The starting design is a 69-residue minibinder that lays two helices and their connecting loop against a DUF2267 domain-containing protein from Streptomycetaceae. Every structure here is computed, and each verdict on binding comes from a prediction about the interface, never from a measurement.

The target: MQHSQAPAAPGTTPALSYDRMLEQVRRNGAYATRERAEHAVTAVLSALGRRLTGEERVELAARLPREAAEILAAQIPQNTPMTGWAFVKDIADRTGAGLAITRWDVGSVLTVVARLAGPALLDRILTQLRPGYALLFGRAELLQAA

The starting binder: SREERKRAVYERMAARLRAMKREGYLKPPGDDVSELVERLAERAREIFGDEDPGYAERMRRRLERVVRD

Predicted complex (target, then binder):
Amino acid sequence: MQHSQAPAAPGTTPALSYDRMLEQVRRNGAYATRERAEHAVTAVLSALGRRLTGEERVELAARLPREAAEILAAQIPQNTPMTGWAFVKDIADRTGAGLAITRWDVGSVLTVVARLAGPALLDRILTQLRPGYALLFGRAELLQAA
Amino acid sequence: SREERKRAVYERMAARLRAMKREGYLKPPGDDVSELVERLAERAREIFGDEDPGYAERMRRRLERVVRD
Repeated sequence: MQHSQAPAAPGTTPALSYDRMLEQVRRNGAYATRERAEHAVTAVLSALGRRLTGEERVELAARLPREAAEILAAQIPQNTPMTGWAFVKDIADRTGAGLAITRWDVGSVLTVVARLAGPALLDRILTQLRPGYALLFGRAELLQAA
Repeated sequence: SREERKRAVYERMAARLRAMKREGYLKPPGDDVSELVERLAERAREIFGDEDPGYAERMRRRLERVVRD
């Protein structure tokens, strides 16, 4: 099956392919395999889909690769507010993993999501969410480069 | 080069660990902090083990120092 049609798309702004998104996550989190990177993507995007609502949810889904957007969209948003700390804790509790490992995986995925969203949409997402998500999306790391 | 790739992987890991320490995620009694360092070393072994079998253990020791201060 021929999945590599990248040369045909310089004149558009397509959503990043899922394979390329997974490779970015793989490099960012230092995962040895795409499967391990995909496990992290699934856990983190499922959790984000339970938090994010409204126009920001719809617009983010439109900027993600289809497979990632489907993970986000399959979730039912929950009304209970969560800080960034509670978000990491909730994922750790659901997976049975430690808090530090989970924080690592969250950052590995959400930094890539932040790049796909772009700064304007990311600002809106961060305004919708409780405090503590900016660090999870890598905002401080991005600002240090400036 | 091979050495630049290894350095880049280490520097990314170390920078994020330092940030996590500032955020409070790397508190001393957490067994998951030691597990994280072991997982990161395992990832380095899977990436570089064929070309440099000892690199993962050297990286593990360096990352432990980052965590401990």

The binder's Met13, Arg16, Leu17 and Met20 on the first helix, with Leu36 and Leu40 on the second, surround target Trp104. Binder Arg16 also hydrogen-bonds to target Asn28, Ser108 and the Trp104 backbone. In the binder's loop, Tyr25 lies against target Trp85, Val88, Leu99 and Arg103, while binder Glu23 forms a salt bridge with that arginine. Along the second helix, binder Asp32 bonds to the backbone of target Leu99 and Ala100, and binder Arg43 and Glu46 reach the target loop around Tyr31. This design is the first incumbent, the best so far, against which a candidate is judged.

What does L36F+L40R+E46I do? It is predicted to weaken binding severely, and the candidate cannot be placed reliably on the target. Both binder leucines touched target Trp104, so a bulky ring and a charge there may disrupt the greasy fit. Isoleucine also cannot keep Glu46's salt bridge to target Arg36.

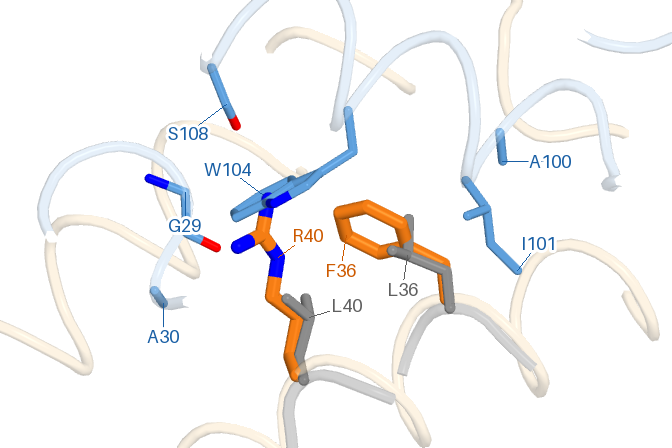
L36F and L40R near target Ala100, Ile101 and Trp104, overlaid on the earlier pose, with old side chains gray, new ones orange and target residues blue. Only one of the repeated predictions is pictured each time, with dashes for its possible hydrogen bonds; only those that persist from model to model count as bonds in the text.

How does R16S+D32L+E35D fare? Predicted affinity falls steeply, again without a trustworthy pose. Serine is probably too short to reproduce binder Arg16's hydrogen bonds, and leucine's side chain cannot bond to the target backbone as Asp32 did. The shorter acid at 35 may also miss target Ile101.

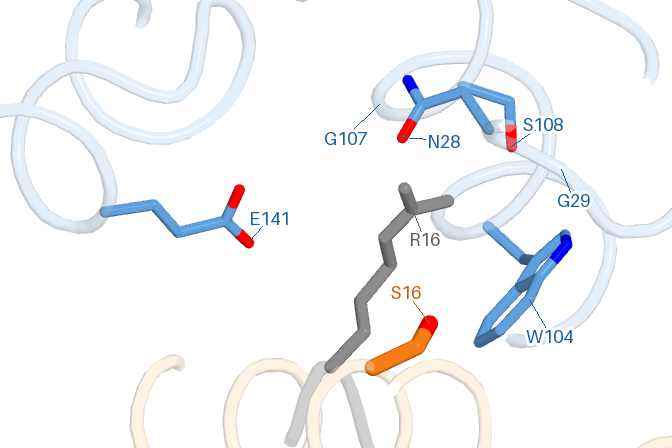
R16S near target Asn28, Trp104 and Ser108, overlaid on the earlier pose.

And R12H+R22A+Y25W? This candidate is predicted to improve binding and becomes the incumbent, with all three edits carried forward. Binder Arg12 only grazed target Arg27, whereas histidine rests on target Asn28 and hydrogen-bonds to its backbone. Trp25 meets the same target residues as tyrosine did, perhaps covering them more fully, and position 22 has no lasting contact either way. The new bond and the larger ring are both plausible sources of the gain.

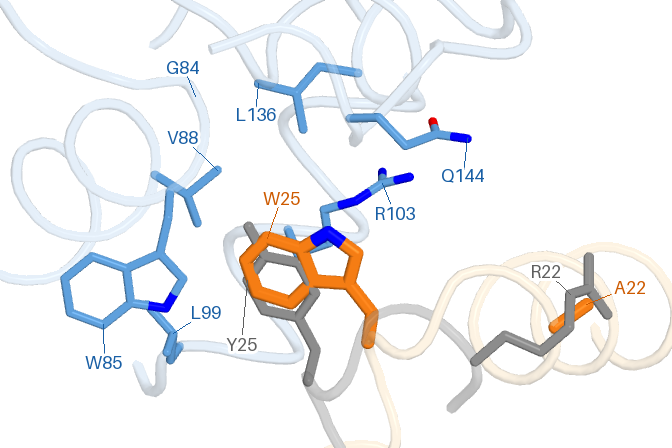
Y25W and R22A, with target Trp85, Val88, Leu99 and Arg103.

Where does H12R+W25F+R39D land? It scores far below the incumbent. Binder Arg12 still touches target Asn28, but its hydrogen bond moves to the backbone of target Arg27. Phe25 keeps the tryptophan's partners and adds target Ala100, and Asp39 still meets target Ile101. The contacts hardly explain so large a drop, though a new acid near target Asp105 could be unwelcome.

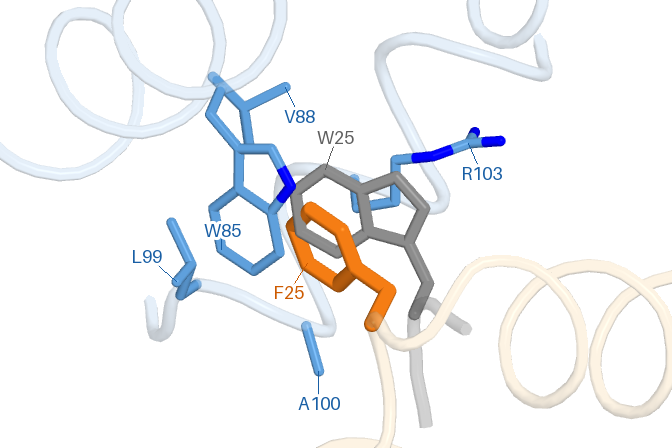
W25F beside target Trp85, Val88, Leu99, Ala100 and Arg103.

What follows from H12M+L17M+E23R+L36V? The edits are predicted to impair binding greatly. Binder Met12 gains contact with target Trp104 but gives up the backbone bond to target Asn28. Meanwhile Met17 only skims Trp104 and the shorter Val36 loses it, which suggests a poorer enclosure of the ring. Arg23 also forfeits the salt bridge to target Arg103.

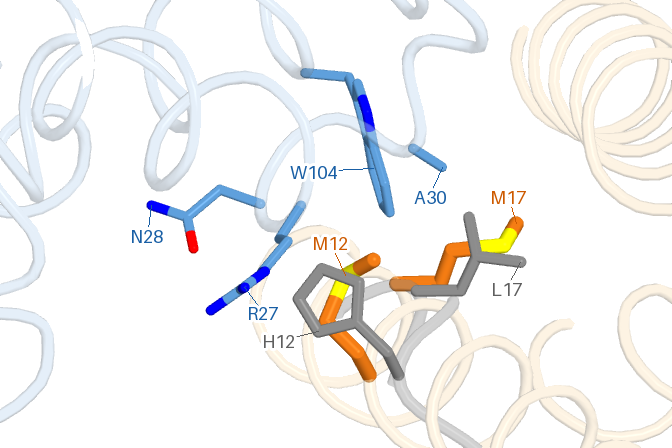
H12M and L17M near target Asn28 and Trp104.

Now consider H12S+R16E+M20Q: which way does it go? Predicted affinity drops sharply. Binder Glu16 does form a salt bridge with target Arg103, where arginine had faced a like charge, but all of Arg16's hydrogen bonds vanish. Ser12 leaves target Asn28, Gln20 leaves target Trp104, and the binder shifts position. An attractive charge pair apparently cannot pay for those losses.

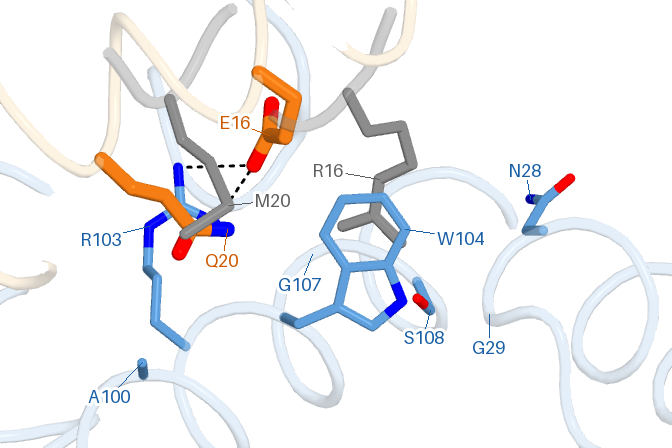
R16E and M20Q with target Asn28, Arg103, Trp104 and Ser108.

What is the effect of H12Q+R16V+R43L? A large fall in predicted affinity. Binder Gln12 has no steady partner, and Val16 touches target Trp104 without any hydrogen bonds. Leu43 retains only target Ala30, giving up Tyr31, the Gly29 backbone and a salt bridge that Arg43 makes to target Asp105 in the incumbent. Both helices thus lose polar anchors, a likely reason for the result.

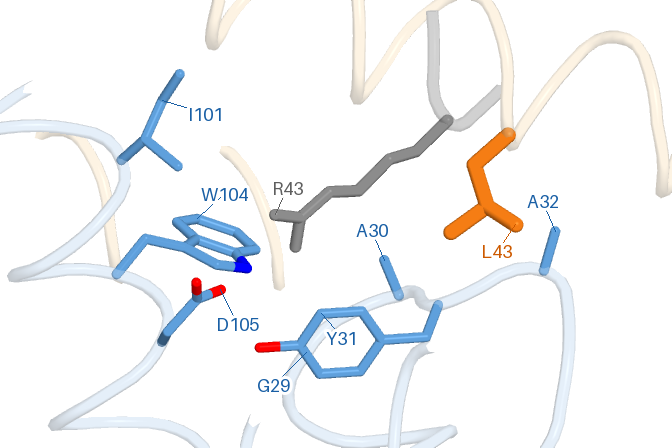
R43L near target Gly29, Ala30, Tyr31 and Asp105.

How about R16L+R39L+R43E? The candidate scores far below the incumbent and yields no dependable pose. Leucine cannot supply binder Arg16's hydrogen bonds, and Glu43 puts an acid where arginine paired with target Asp105. With Arg39, which lay on target Ile101, also gone, the second helix may be badly matched to that negative charge.

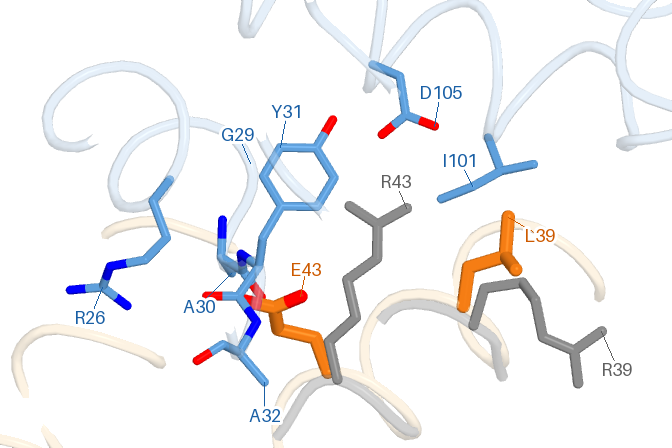
R43E and R39L near target Tyr31, Ile101 and Asp105, overlaid on the earlier pose.

What comes of E23S+D32R+E35L+E46G? Binding is predicted to weaken markedly. Binder Ser23 stays on target Leu135 but loses the salt bridge to target Arg103, and Gly46 loses the one to target Arg36. Arg32 drops the backbone bonds to target Leu99 and Ala100, while Leu35 finds no stable contact. Removing four acids probably costs most through those lost polar links.

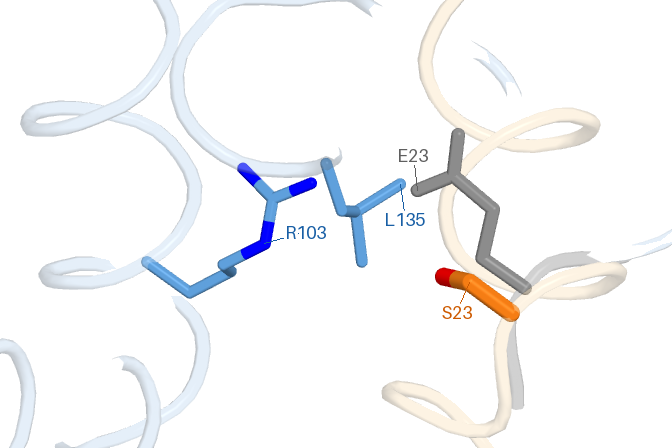
E23S beside target Arg103 and Leu135.

What happens with E23D+D32E+R43K, where every charge stays the same? It scores below the incumbent. Binder Glu32 keeps its backbone bonds and touches more of the target, but the shorter Asp23 no longer pairs with target Arg103. Lys43 loses target Gly29, Tyr31 and Asp105 and sits near the like charge of target Arg26. Reach and shape seem to matter as well as charge.

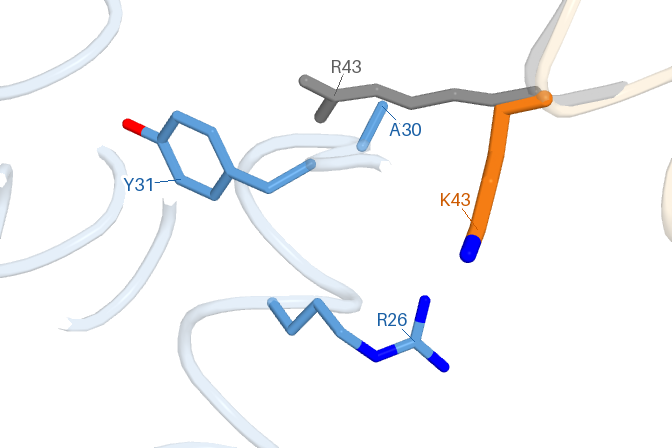
R43K with target Arg26, Ala30 and Tyr31, the old binder overlaid on the new pose.

Does R16K+D32L+I47V move the prediction? Yes, it is predicted to impair binding heavily. Binder Lys16 still bonds to target Asn28 and lies on Trp104, but misses the bonds to target Ser108 and the Trp104 backbone, which arginine's broad, forked tip can span. Leu32 loses its hold on the target backbone, and the smaller Val47 withdraws from target Ala30 and Ala32. Any of these could contribute.

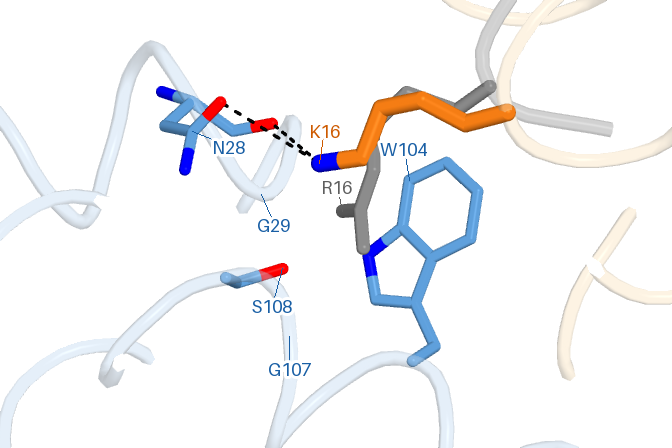
R16K near target Asn28, Trp104 and Ser108.

What should we expect from P29G+D31P+R43Q? Predicted affinity rises, and these edits pass into a new incumbent. Binder Gln43 stays on target Tyr31 and hydrogen-bonds to target Arg36 and the Ala32 backbone, while binder Arg39 takes over the salt bridge to target Asp105. Binder Met13 and Met20 also gain target Ala30 and Ala100, respectively. Gly29 and Pro31 have no steady contact, though they might help the binder's loop turn into its second helix, so glutamine cannot take sole credit.

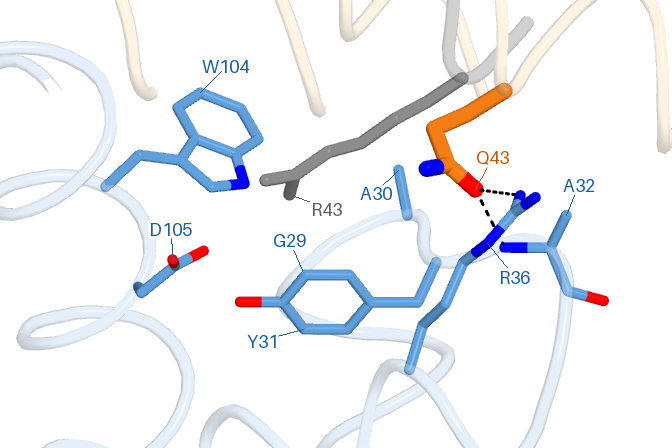
R43Q with target Tyr31, Ala32, Arg36 and Asp105.

And what of A15S+A19Q+V33T+E38R? The candidate is predicted to strengthen binding, and all four edits are kept as it becomes the incumbent. Binder Thr33 merely brushes target Ala100, as valine did, and the other three positions stay off the interface. Elsewhere, binder Gln43 trades its backbone bond to target Ala32 for one to Gly29, and binder Ile47 settles onto target Ala30 and Tyr31. Any benefit looks indirect, since the edited residues' own contacts do not explain it.

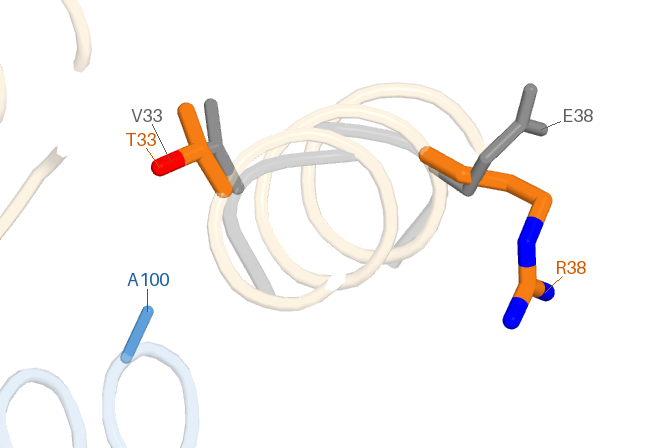
V33T and E38R, with target Ala100.

How does R16E+L17V+E35H+L36F compare? It scores far below the incumbent. Binder Glu16 loses arginine's hydrogen bonds, this time without pairing with target Arg103. Val17 leaves target Trp104 and His35 leaves target Ile101. Phe36 keeps leucine's partners, but the binder moves and its Arg39 parts from target Asp105, suggesting that the damage spreads beyond the edited sites.

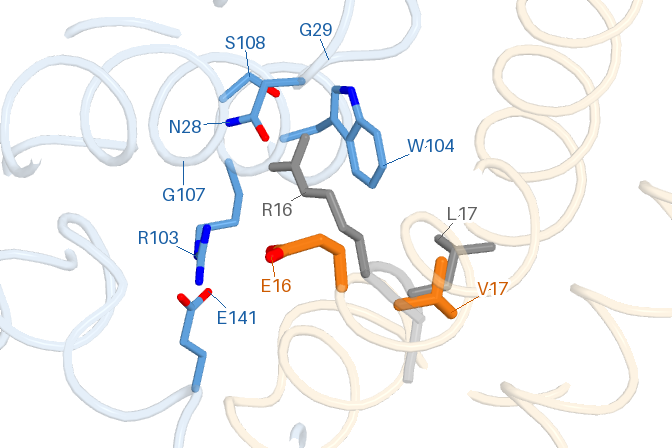
R16E and L17V near target Asn28, Arg103, Trp104 and Ser108.

What does R16E+M20Q+Q43A bring? Predicted affinity falls a long way. Binder Glu16 again touches target Trp104 without hydrogen bonding, and Gln20 loses target Ala100. Ala43 touches target Ala30 but gives up Tyr31 and the backbone bonds to Gly29 and Ala30. New contacts around the binder's loop apparently do not compensate.

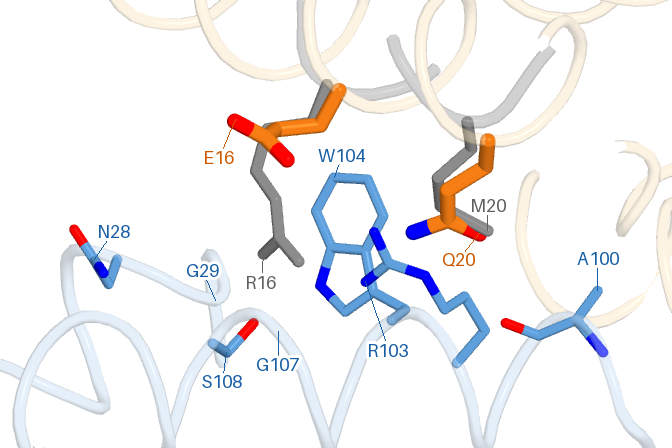
R16E and M20Q with target Asn28, Ala100, Trp104 and Ser108.

Where does L26F+E35I+L36I stand? It is predicted to weaken binding substantially. Locally, little looks amiss: binder Phe26 makes fuller contact with target Ala100, and both isoleucines keep their predecessors' partners. Farther off, however, binder His12 loses target Asn28 and Met13 loses target Ala30. The altered packing may lift that part of the first helix, though the contacts leave the cause uncertain.

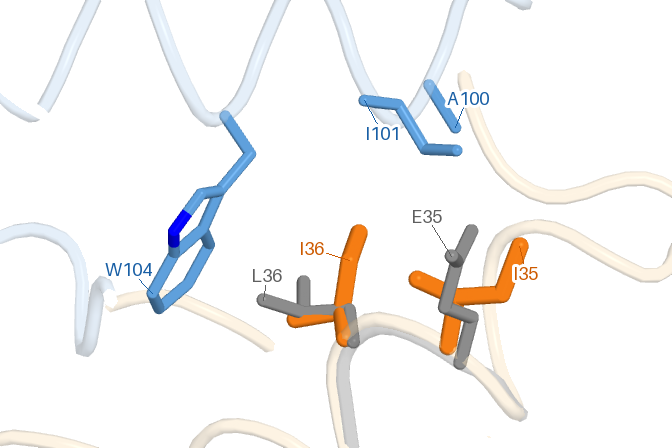
L36I and E35I against target Ala100, Ile101 and Trp104, the old binder overlaid on the new pose.

What is the verdict on E23Y+L36I+I47M? Predicted affinity falls. Binder Tyr23 keeps target Leu135 but not the salt bridge to target Arg103, although binder Gln19 now hydrogen-bonds to that arginine. Met47 leaves the target's Ala30, Tyr31 and Ala32. Ile36 retains its neighbours, yet binder His12 and Met13 lose the same contacts as before, hinting that the branched side chain shared by both candidates disturbs the fit.

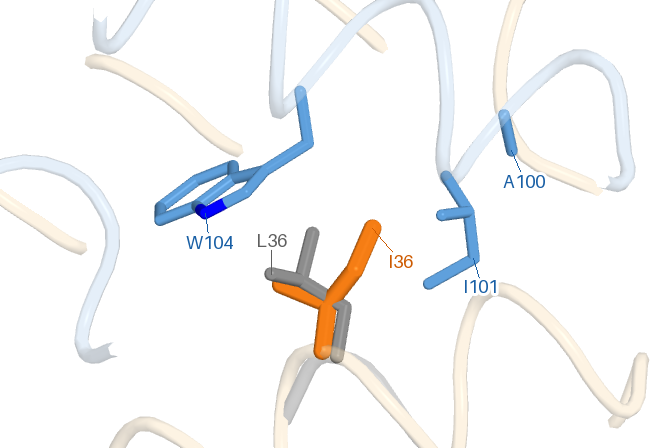
L36I beside target Ala100, Ile101 and Trp104, the old binder overlaid on the new pose.

The best design overall therefore combines R12H+R22A+Y25W, P29G+D31P+R43Q and A15S+A19Q+V33T+E38R. It scores far above the start, and its interface is predicted with confidence.

Its sequence: SREERKRAVYEHMASRLRQMKAEGWLKPGGPDTSELVRRLAEQAREIFGDEDPGYAERMRRRLERVVRD

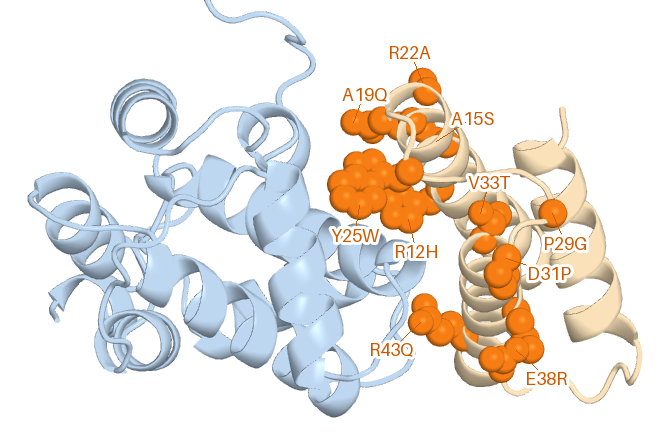
The final complex, with the target pale blue, the binder pale orange and side chains that differ from the start as orange spheres.

So what does this target want? Since edits always came in groups, the answer rests on patterns. The predictions favor enclosing target Trp104 with nonpolar side chains: binder Met13, Leu17, Met20, Leu36 and Leu40. They favor arginine at binder position 16, bonding to target Asn28, Ser108 and the Trp104 backbone despite the nearby positive charge of Arg103. Every candidate that replaced Arg16 or Leu36 scored lower.

Around that core, the predictions favor binder His12 on target Asn28, a large aromatic such as Trp25 against target Trp85, Val88 and Arg103, and Glu23, long enough to pair with Arg103. On the second helix, they favor binder Glu35 and Arg39 on target Ile101, with the arginine also pairing with target Asp105. The target loop from Gly29 to Ala32 appears to suit a neutral hydrogen-bonding side chain, binder Gln43, with Glu46 and Ile47 packed alongside.

They argue against shrinking, branching or charging the binder's nonpolar residues around target Trp104, placing acids near target Asp105, and giving up hydrogen bonds to the target backbone for nonpolar contact. Even swaps that preserve charge or size deserve caution.